# Side-chain recognition of a deazaflavin-dependent oxidoreductase

The target is a nitroreductase family deazaflavin-dependent oxidoreductase from an Anaerolineales bacterium.

Target sequence: MEQQLDEGLKQDRTIDITTIGRTTGAKRRIEIWFFNIDGRIYITGSPGTRGWYANMLANPKITFHLKCTVRGDIPGRAYPVTDTKERQRVLLAIFDELDGDRDLDMWITRSPLVEVDPCMDKVEIC

Starting minibinder: MKKPKIKEVEAFPFDENSAYIDLLFEEDYSGEAFIDFKNKTFSLINYFSKYAQYVLFFSFEELKKMAKDYIEKEKKQ

All structures and effects on binding described here are computed predictions, not measurements.

## The strands facing target Arg28

The first design is Phe14Asp + Asp22Ile + Leu24Ala. The binder's Phe14 rests on target Pro47, Gly48 and Arg110, while its Asp22 pairs with target Arg28 and its Leu24 lies against that arginine. Predicted binding is greatly reduced. No reliable complex emerges, perhaps because both nonpolar packing and a charge pair are removed.

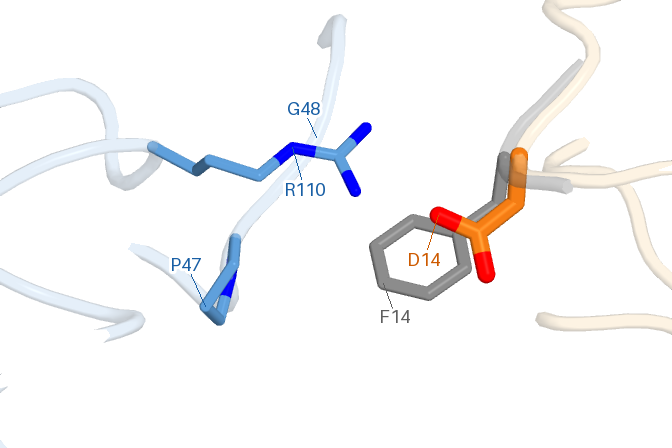
Phe14Asp overlaid on the earlier pose beside target Pro47, Gly48 and Arg110, with old side chains gray, new ones orange and target residues blue. Dashes in these pictures mark polar contacts in a single prediction; some don't hold up in repeat predictions, and the text doesn't count them.

Glu8Lys + Glu32Asn + Ser49Gly, also made from the starting binder, replaces salt bridges to target Arg28 and Arg50 and a hydrogen bond to target Glu31, respectively. It is expected to be a weaker binder. Lys8 hydrogen-bonds to target Thr23 but brings positive charge near Arg28, a likely penalty. The other new residues make little contact.

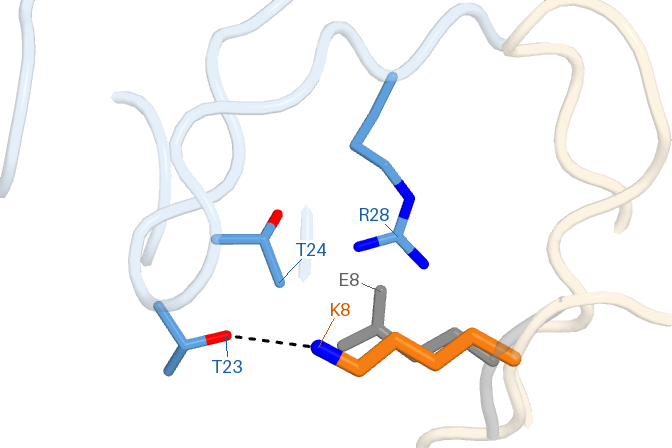
Glu8Lys with target Thr23, Thr24 and Arg28.

In Leu24Gln + Ser30Glu + Ser43Glu, the original leucine touches target Arg28, Ser30 pairs backbone to backbone with target Arg29, and Ser43 has no lasting contact. Predicted binding is improved, and this becomes the working design. Gln24 keeps its packing. Glu30 keeps the backbone pairing, lies against target Ile30 and forms a salt bridge to Arg28 as binder Asp22 loses its own. The better-placed carboxylate may explain the gain.

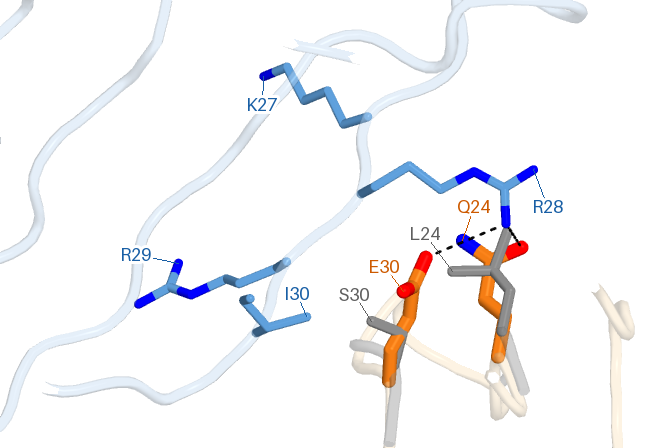
Ser30Glu and Leu24Gln with target Lys27, Arg28, Arg29 and Ile30.

Glu8Lys + Tyr20Asp + Asp22Gly alters the Glu8 bridge to target Arg28, a tyrosine that contacts target Ser46, Pro47, Gly48 and Arg50, and an aspartate now grazing target Gly51. The combination is predicted to impair binding severely. Its placement is uncertain, with charge reversal and loss of the ring both plausible causes.

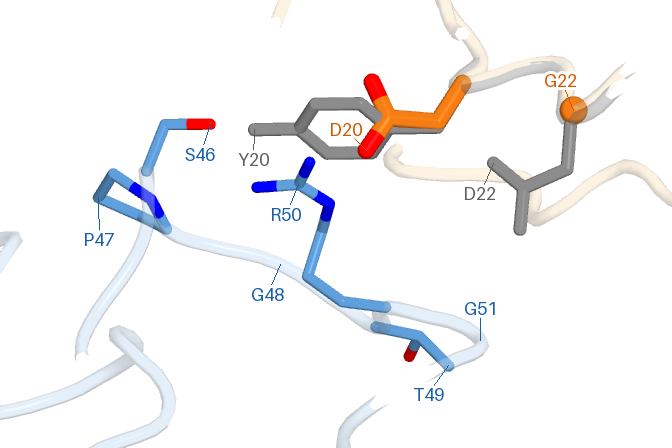
Tyr20Asp and Asp22Gly overlaid on the earlier pose, with target Ser46 through Gly51.

Glu10Asp + Tyr29Trp + Glu30Tyr changes binder residues that contact target Arg22, Arg29 and Arg28, respectively. A much weaker binder is expected. Asp10 retains its salt bridge and both new rings pack against the target, but the Arg29 side-chain hydrogen bond and the bridge from position 30 disappear. Bulk seems a poor substitute for these polar contacts.

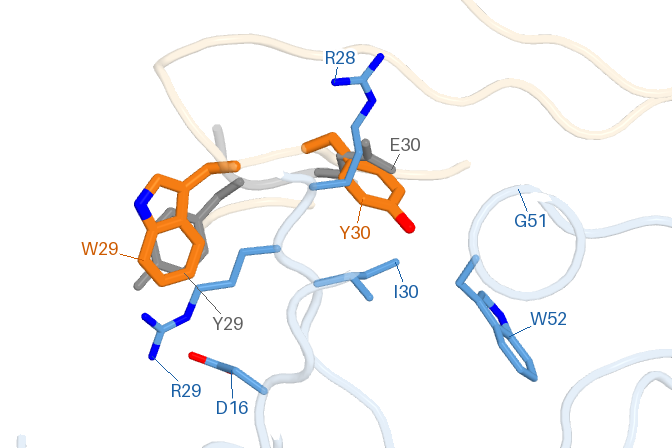
Glu30Tyr and Tyr29Trp with target Asp16, Arg28, Arg29 and Ile30.

Gln24Leu + Leu44Pro + Lys68Leu restores the leucine where glutamine lies against target Arg28 and changes two positions without steady target contact. Predicted binding is improved, making this the working design. Leu24 still packs on Arg28, and binder Tyr20 trades its hydrogen bond to target Ser46 for packing. The contacts do not explain the gain.

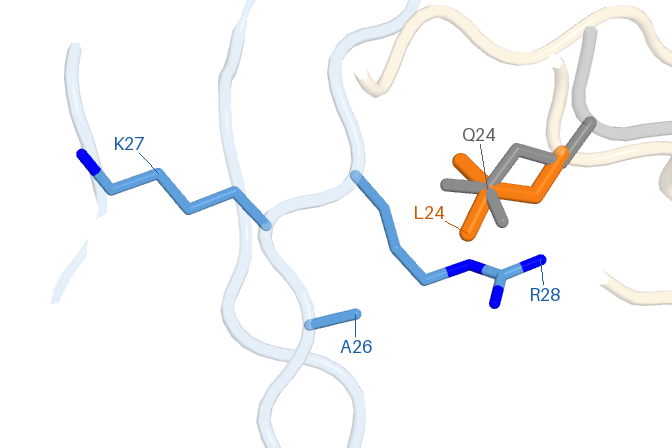
Gln24Leu with target Ala26, Lys27 and Arg28.

## Contacts around target Arg50 and its neighbors

Tyr29Glu + Glu32Phe + Asn46Ser replaces a ring on target Arg29, a salt bridge to target Arg50 and a hydrogen bond to the backbone of target Glu31. Predicted binding falls sharply. The model finds no dependable arrangement, so the damage cannot be traced to one replacement.

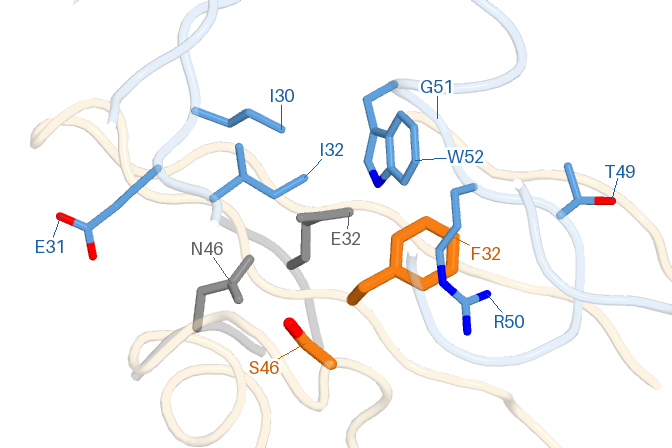
Glu32Phe and Asn46Ser with target Ile30 through Ile32 and Thr49 through Trp52.

In Glu8Asn + Asp22Ser + Ser49Lys, the outgoing glutamate bridges to target Arg28, the aspartate brushes Arg28 and Gly51, and the serine contacts target Glu31. These replacements are predicted to impair binding. Asn8 and Ser22 both hydrogen-bond to Arg28, while Lys49 finds no steady partner. Neutral hydrogen bonds may not repay a lost charge pair.

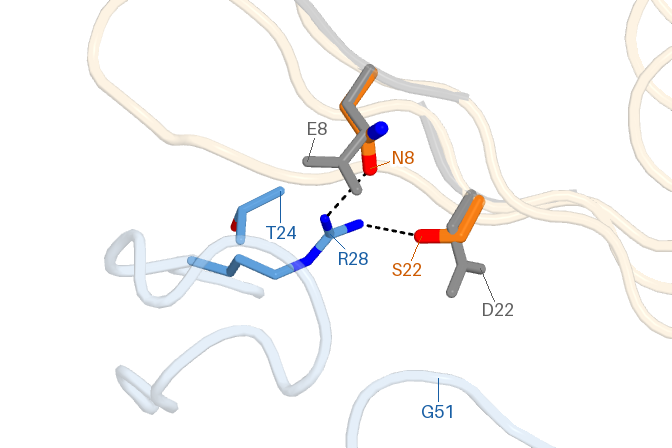
Glu8Asn and Asp22Ser with target Thr24, Arg28 and Gly51.

Glu10Arg + Phe14Tyr + Glu30Gln changes the ring on target Pro47, Gly48 and Arg110 and two glutamates that bridge to target Arg28, with Glu10 also reaching Arg22. Predicted binding is reduced. Tyr14 keeps the packing but loses a backbone hydrogen bond to Arg110. Gln30 hydrogen-bonds to Arg28, and Arg10 sits close to it, so less favorable electrostatics is the likely cause.

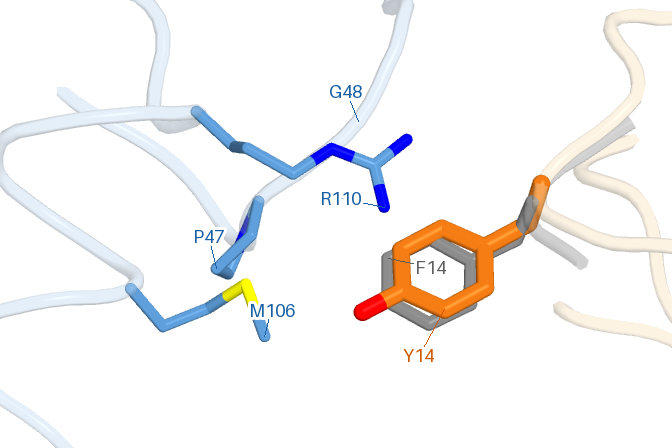
Phe14Tyr with target Pro47, Gly48, Met106 and Arg110.

Glu8Leu + Tyr20Trp + Glu30Arg replaces two acidic partners of target Arg28 and the tyrosine on target Ser46, Pro47 and Arg50. The result is expected to be a far weaker binder. No convincing pose is found. Exchanging attraction to Arg28 for repulsion could account for this, whether or not tryptophan fits.

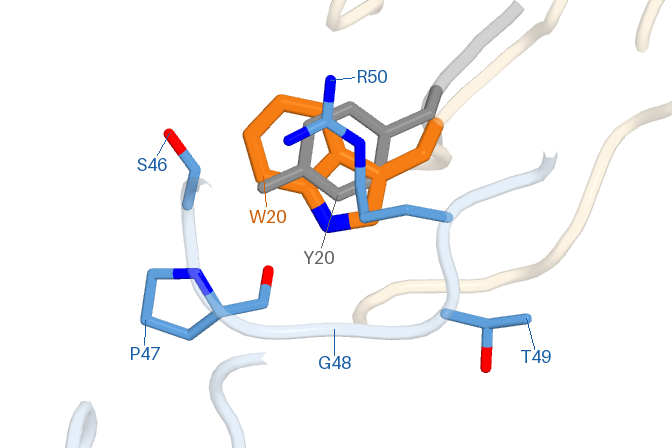
Tyr20Trp overlaid on the earlier pose, with target Ser46 through Arg50.

Glu32Ser + Tyr54Arg + Val55Ala replaces the glutamate paired with target Arg50 and two helix residues lacking steady target contact. It is expected to be a stronger binder and becomes the working design. Ser32 only grazes Arg50, while binder Phe48 gains packing on target Thr14, Glu31 and Ile32. A better-seated loop may be responsible, and the Arg50 salt bridge appears dispensable.

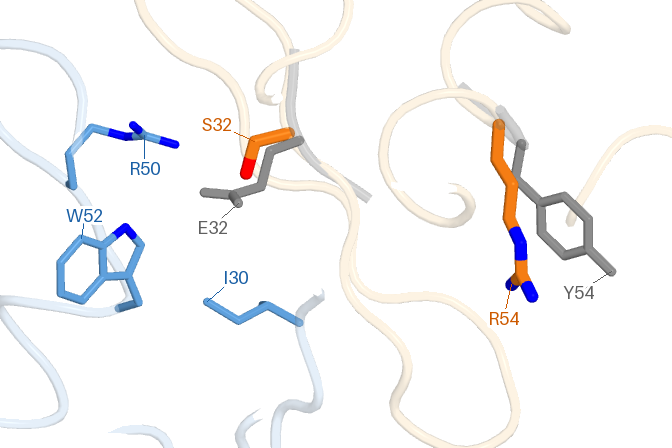
Glu32Ser and Tyr54Arg with target Ile30, Arg50 and Trp52.

Glu8Trp + Tyr20Met + Leu24Glu changes two contacts with target Arg28 and the ring that hydrogen-bonds to the backbone of target Pro47. Predicted binding is greatly reduced, and the complex has no reliable geometry. Methionine can supply neither tyrosine's flat face nor its hydroxyl, which may contribute alongside the lost Glu8 bridge.

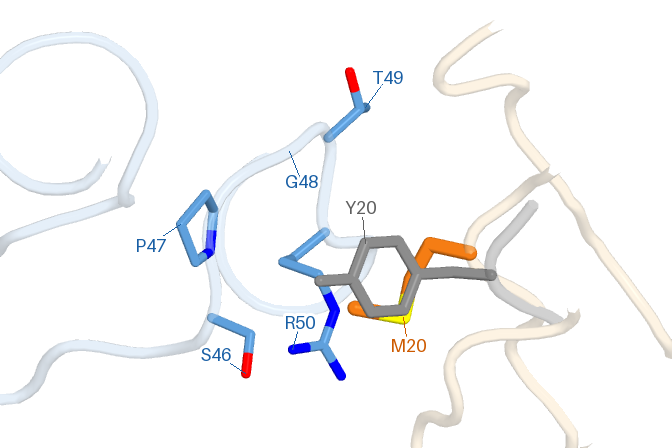
Tyr20Met overlaid on the earlier pose, with target Ser46 through Arg50.

## The loop and helix around target Glu31

In Asp22His + Phe48Gln + Lys50Arg, the original aspartate brushes target Arg28 and Gly51, the phenylalanine covers target Thr14, Glu31, Ile32 and Trp33, and the lysine's backbone bonds to Glu31. Binding is predicted to be severely impaired. His22 reaches target Arg50 and Gly51, but Gln48 scarcely meets Glu31 and the binder's new Arg50 has no steady contact. Uncovering the phenylalanine's patch is probably costly.

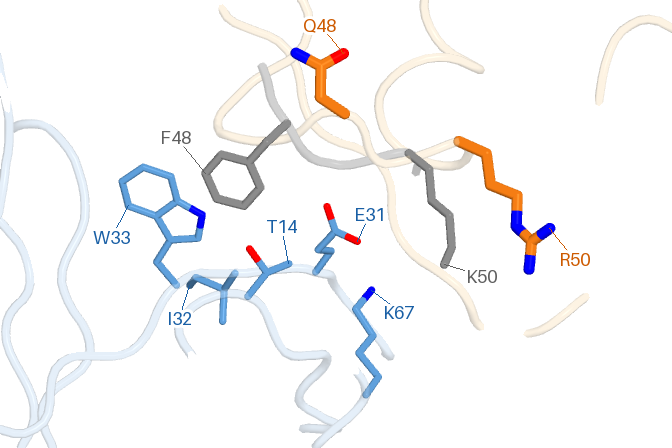
Phe48Gln and Lys50Arg with target Thr14, Glu31, Ile32, Trp33 and Lys67.

Glu30Phe + Phe48Val + Ser49Arg replaces a bridge to target Arg28, the same covering ring and a serine against target Glu31. Predicted binding drops steeply. Val48 and Arg49 touch only Glu31. Phe30 packs on target Arg28 and Ile30, but the backbone pairing with Arg29 is lost, suggesting that both strand and loop loosen.

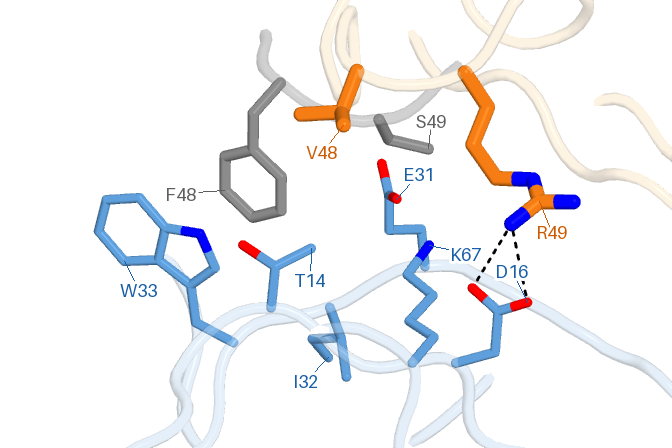
Phe48Val and Ser49Arg with target Thr14, Asp16, Glu31, Ile32, Trp33 and Lys67.

Ser32Arg + Ile45Gln + Ser49Arg changes two residues that lightly touch target Arg50 and one against target Glu31. A much weaker binder is expected. No trustworthy pose results, possibly because a long cation at binder position 32 crowds and repels Arg50.

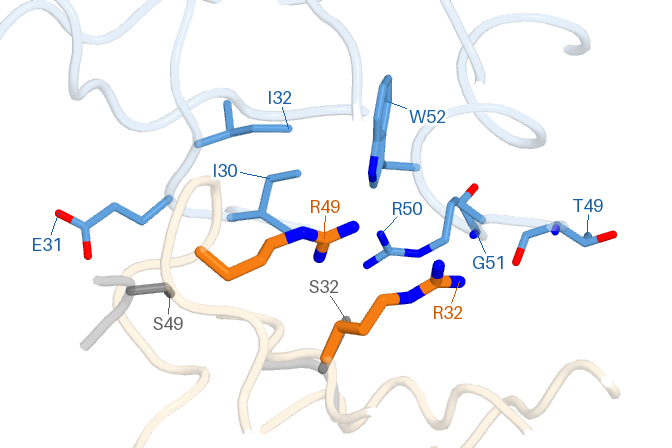
Ser32Arg and Ser49Arg overlaid on the earlier pose, with target Ile30 through Ile32 and Thr49 through Trp52.

Leu24Ile + Asn46Glu + Phe48Leu alters the leucine on target Arg28, an asparagine grazing target Glu31 and Ile32, and the ring reaching target Trp33. Predicted binding is reduced. Ile24 keeps its contact and Glu46 bridges to target Arg50, but Leu48 hardly touches the target, and binder Glu10 and Glu30 lose their Arg28 bridges. Hydrophobicity alone seems insufficient at position 48.

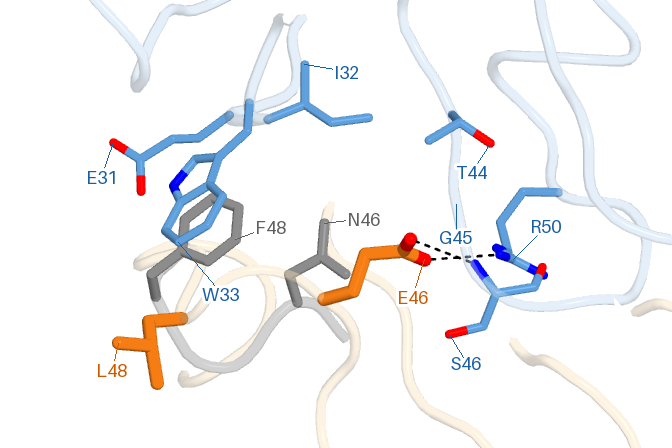
Asn46Glu and Phe48Leu with target Glu31 through Trp33, Thr44 through Ser46, and Arg50.

Tyr20Thr + Asp22Ile + Tyr47Glu replaces the ring on target Ser46, Pro47 and Arg50, an aspartate near target Arg28 and Gly51, and a tyrosine skimming target Trp33. It is predicted to impair binding greatly. The binder cannot be placed with confidence. Tyr20 has the most extensive contacts of these residues, so its loss is the leading suspect.

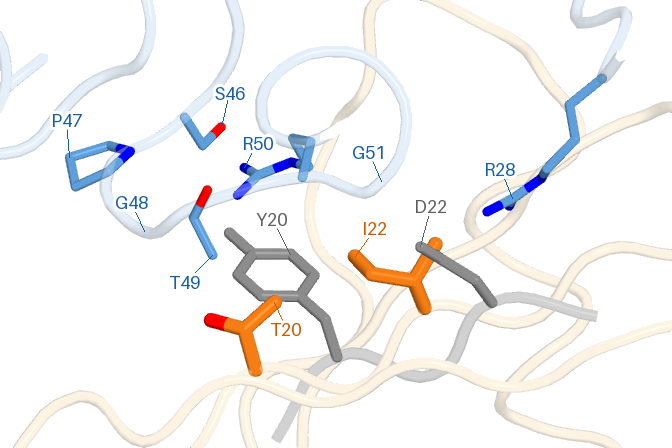
Tyr20Thr and Asp22Ile overlaid on the earlier pose, with target Arg28 and Ser46 through Gly51.

In Leu24Gln + Glu30Asp + Tyr51Lys, the first two residues contact target Arg28, while the tyrosine hydrogen-bonds to target Asp16 and packs on Ile30 and Glu31. Predicted binding is greatly reduced. Gln24 and Asp30 preserve their contacts, but Lys51 makes none that last, and binder Glu8, Ser49 and Lys50 lose interactions. The missing ring probably matters most, since lysine fails to take over despite the nearby acids.

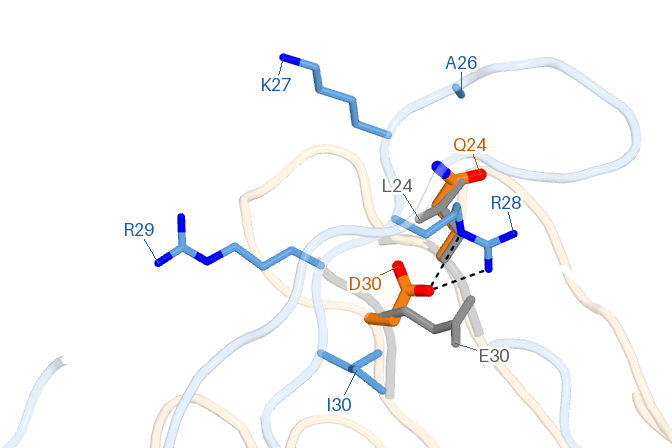
Glu30Asp and Leu24Gln with target Ala26 through Ile30.

## The interface as a whole

The best design carries Ser30Glu + Glu32Ser + Ser43Glu + Leu44Pro + Tyr54Arg + Val55Ala + Lys68Leu. Its interface is modelled with confidence, and it is expected to be a much stronger binder than the starting protein.

Final sequence: MKKPKIKEVEAFPFDENSAYIDLLFEEDYEGSAFIDFKNKTFEPINYFSKYAQRALFFSFEELKKMALDYIEKEKKQ

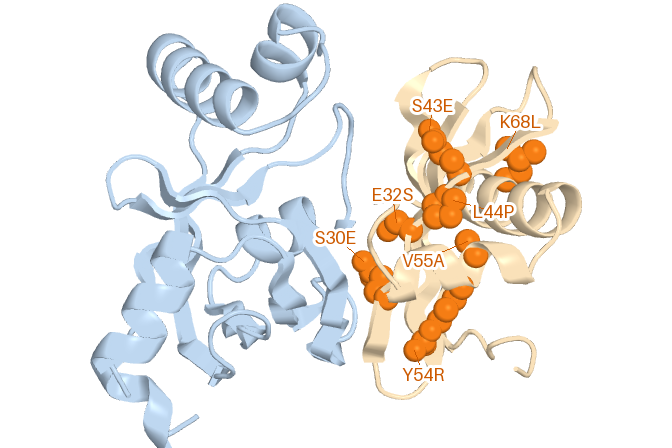
The final complex, with the target pale blue, the binder pale orange and side chains that differ from the start as orange spheres.

Because replacements come in groups, the preferences at single positions are inferences. The predictions favor glutamates at binder positions 8, 10 and 30 around target Arg22 and Arg28, with Leu24 against Arg28 and backbone pairing from binder positions 28 and 30 to target Arg29.

They also favor aromatic side chains on either side of this pairing. Binder Phe12, Phe14 and Tyr20 cover the target's Ser46 to Gly51 segment, Tyr29 lies on target Arg29, Phe48 spans target Thr14 and Glu31 through Trp33, and Tyr51 combines packing with a hydrogen bond to target Asp16. Small serines are accommodated at binder positions 32 and 49.

The predictions argue against positive charge facing target Arg28 or Arg50, bulky rings at binder position 30, and giving up Tyr20, Phe48 or Tyr51.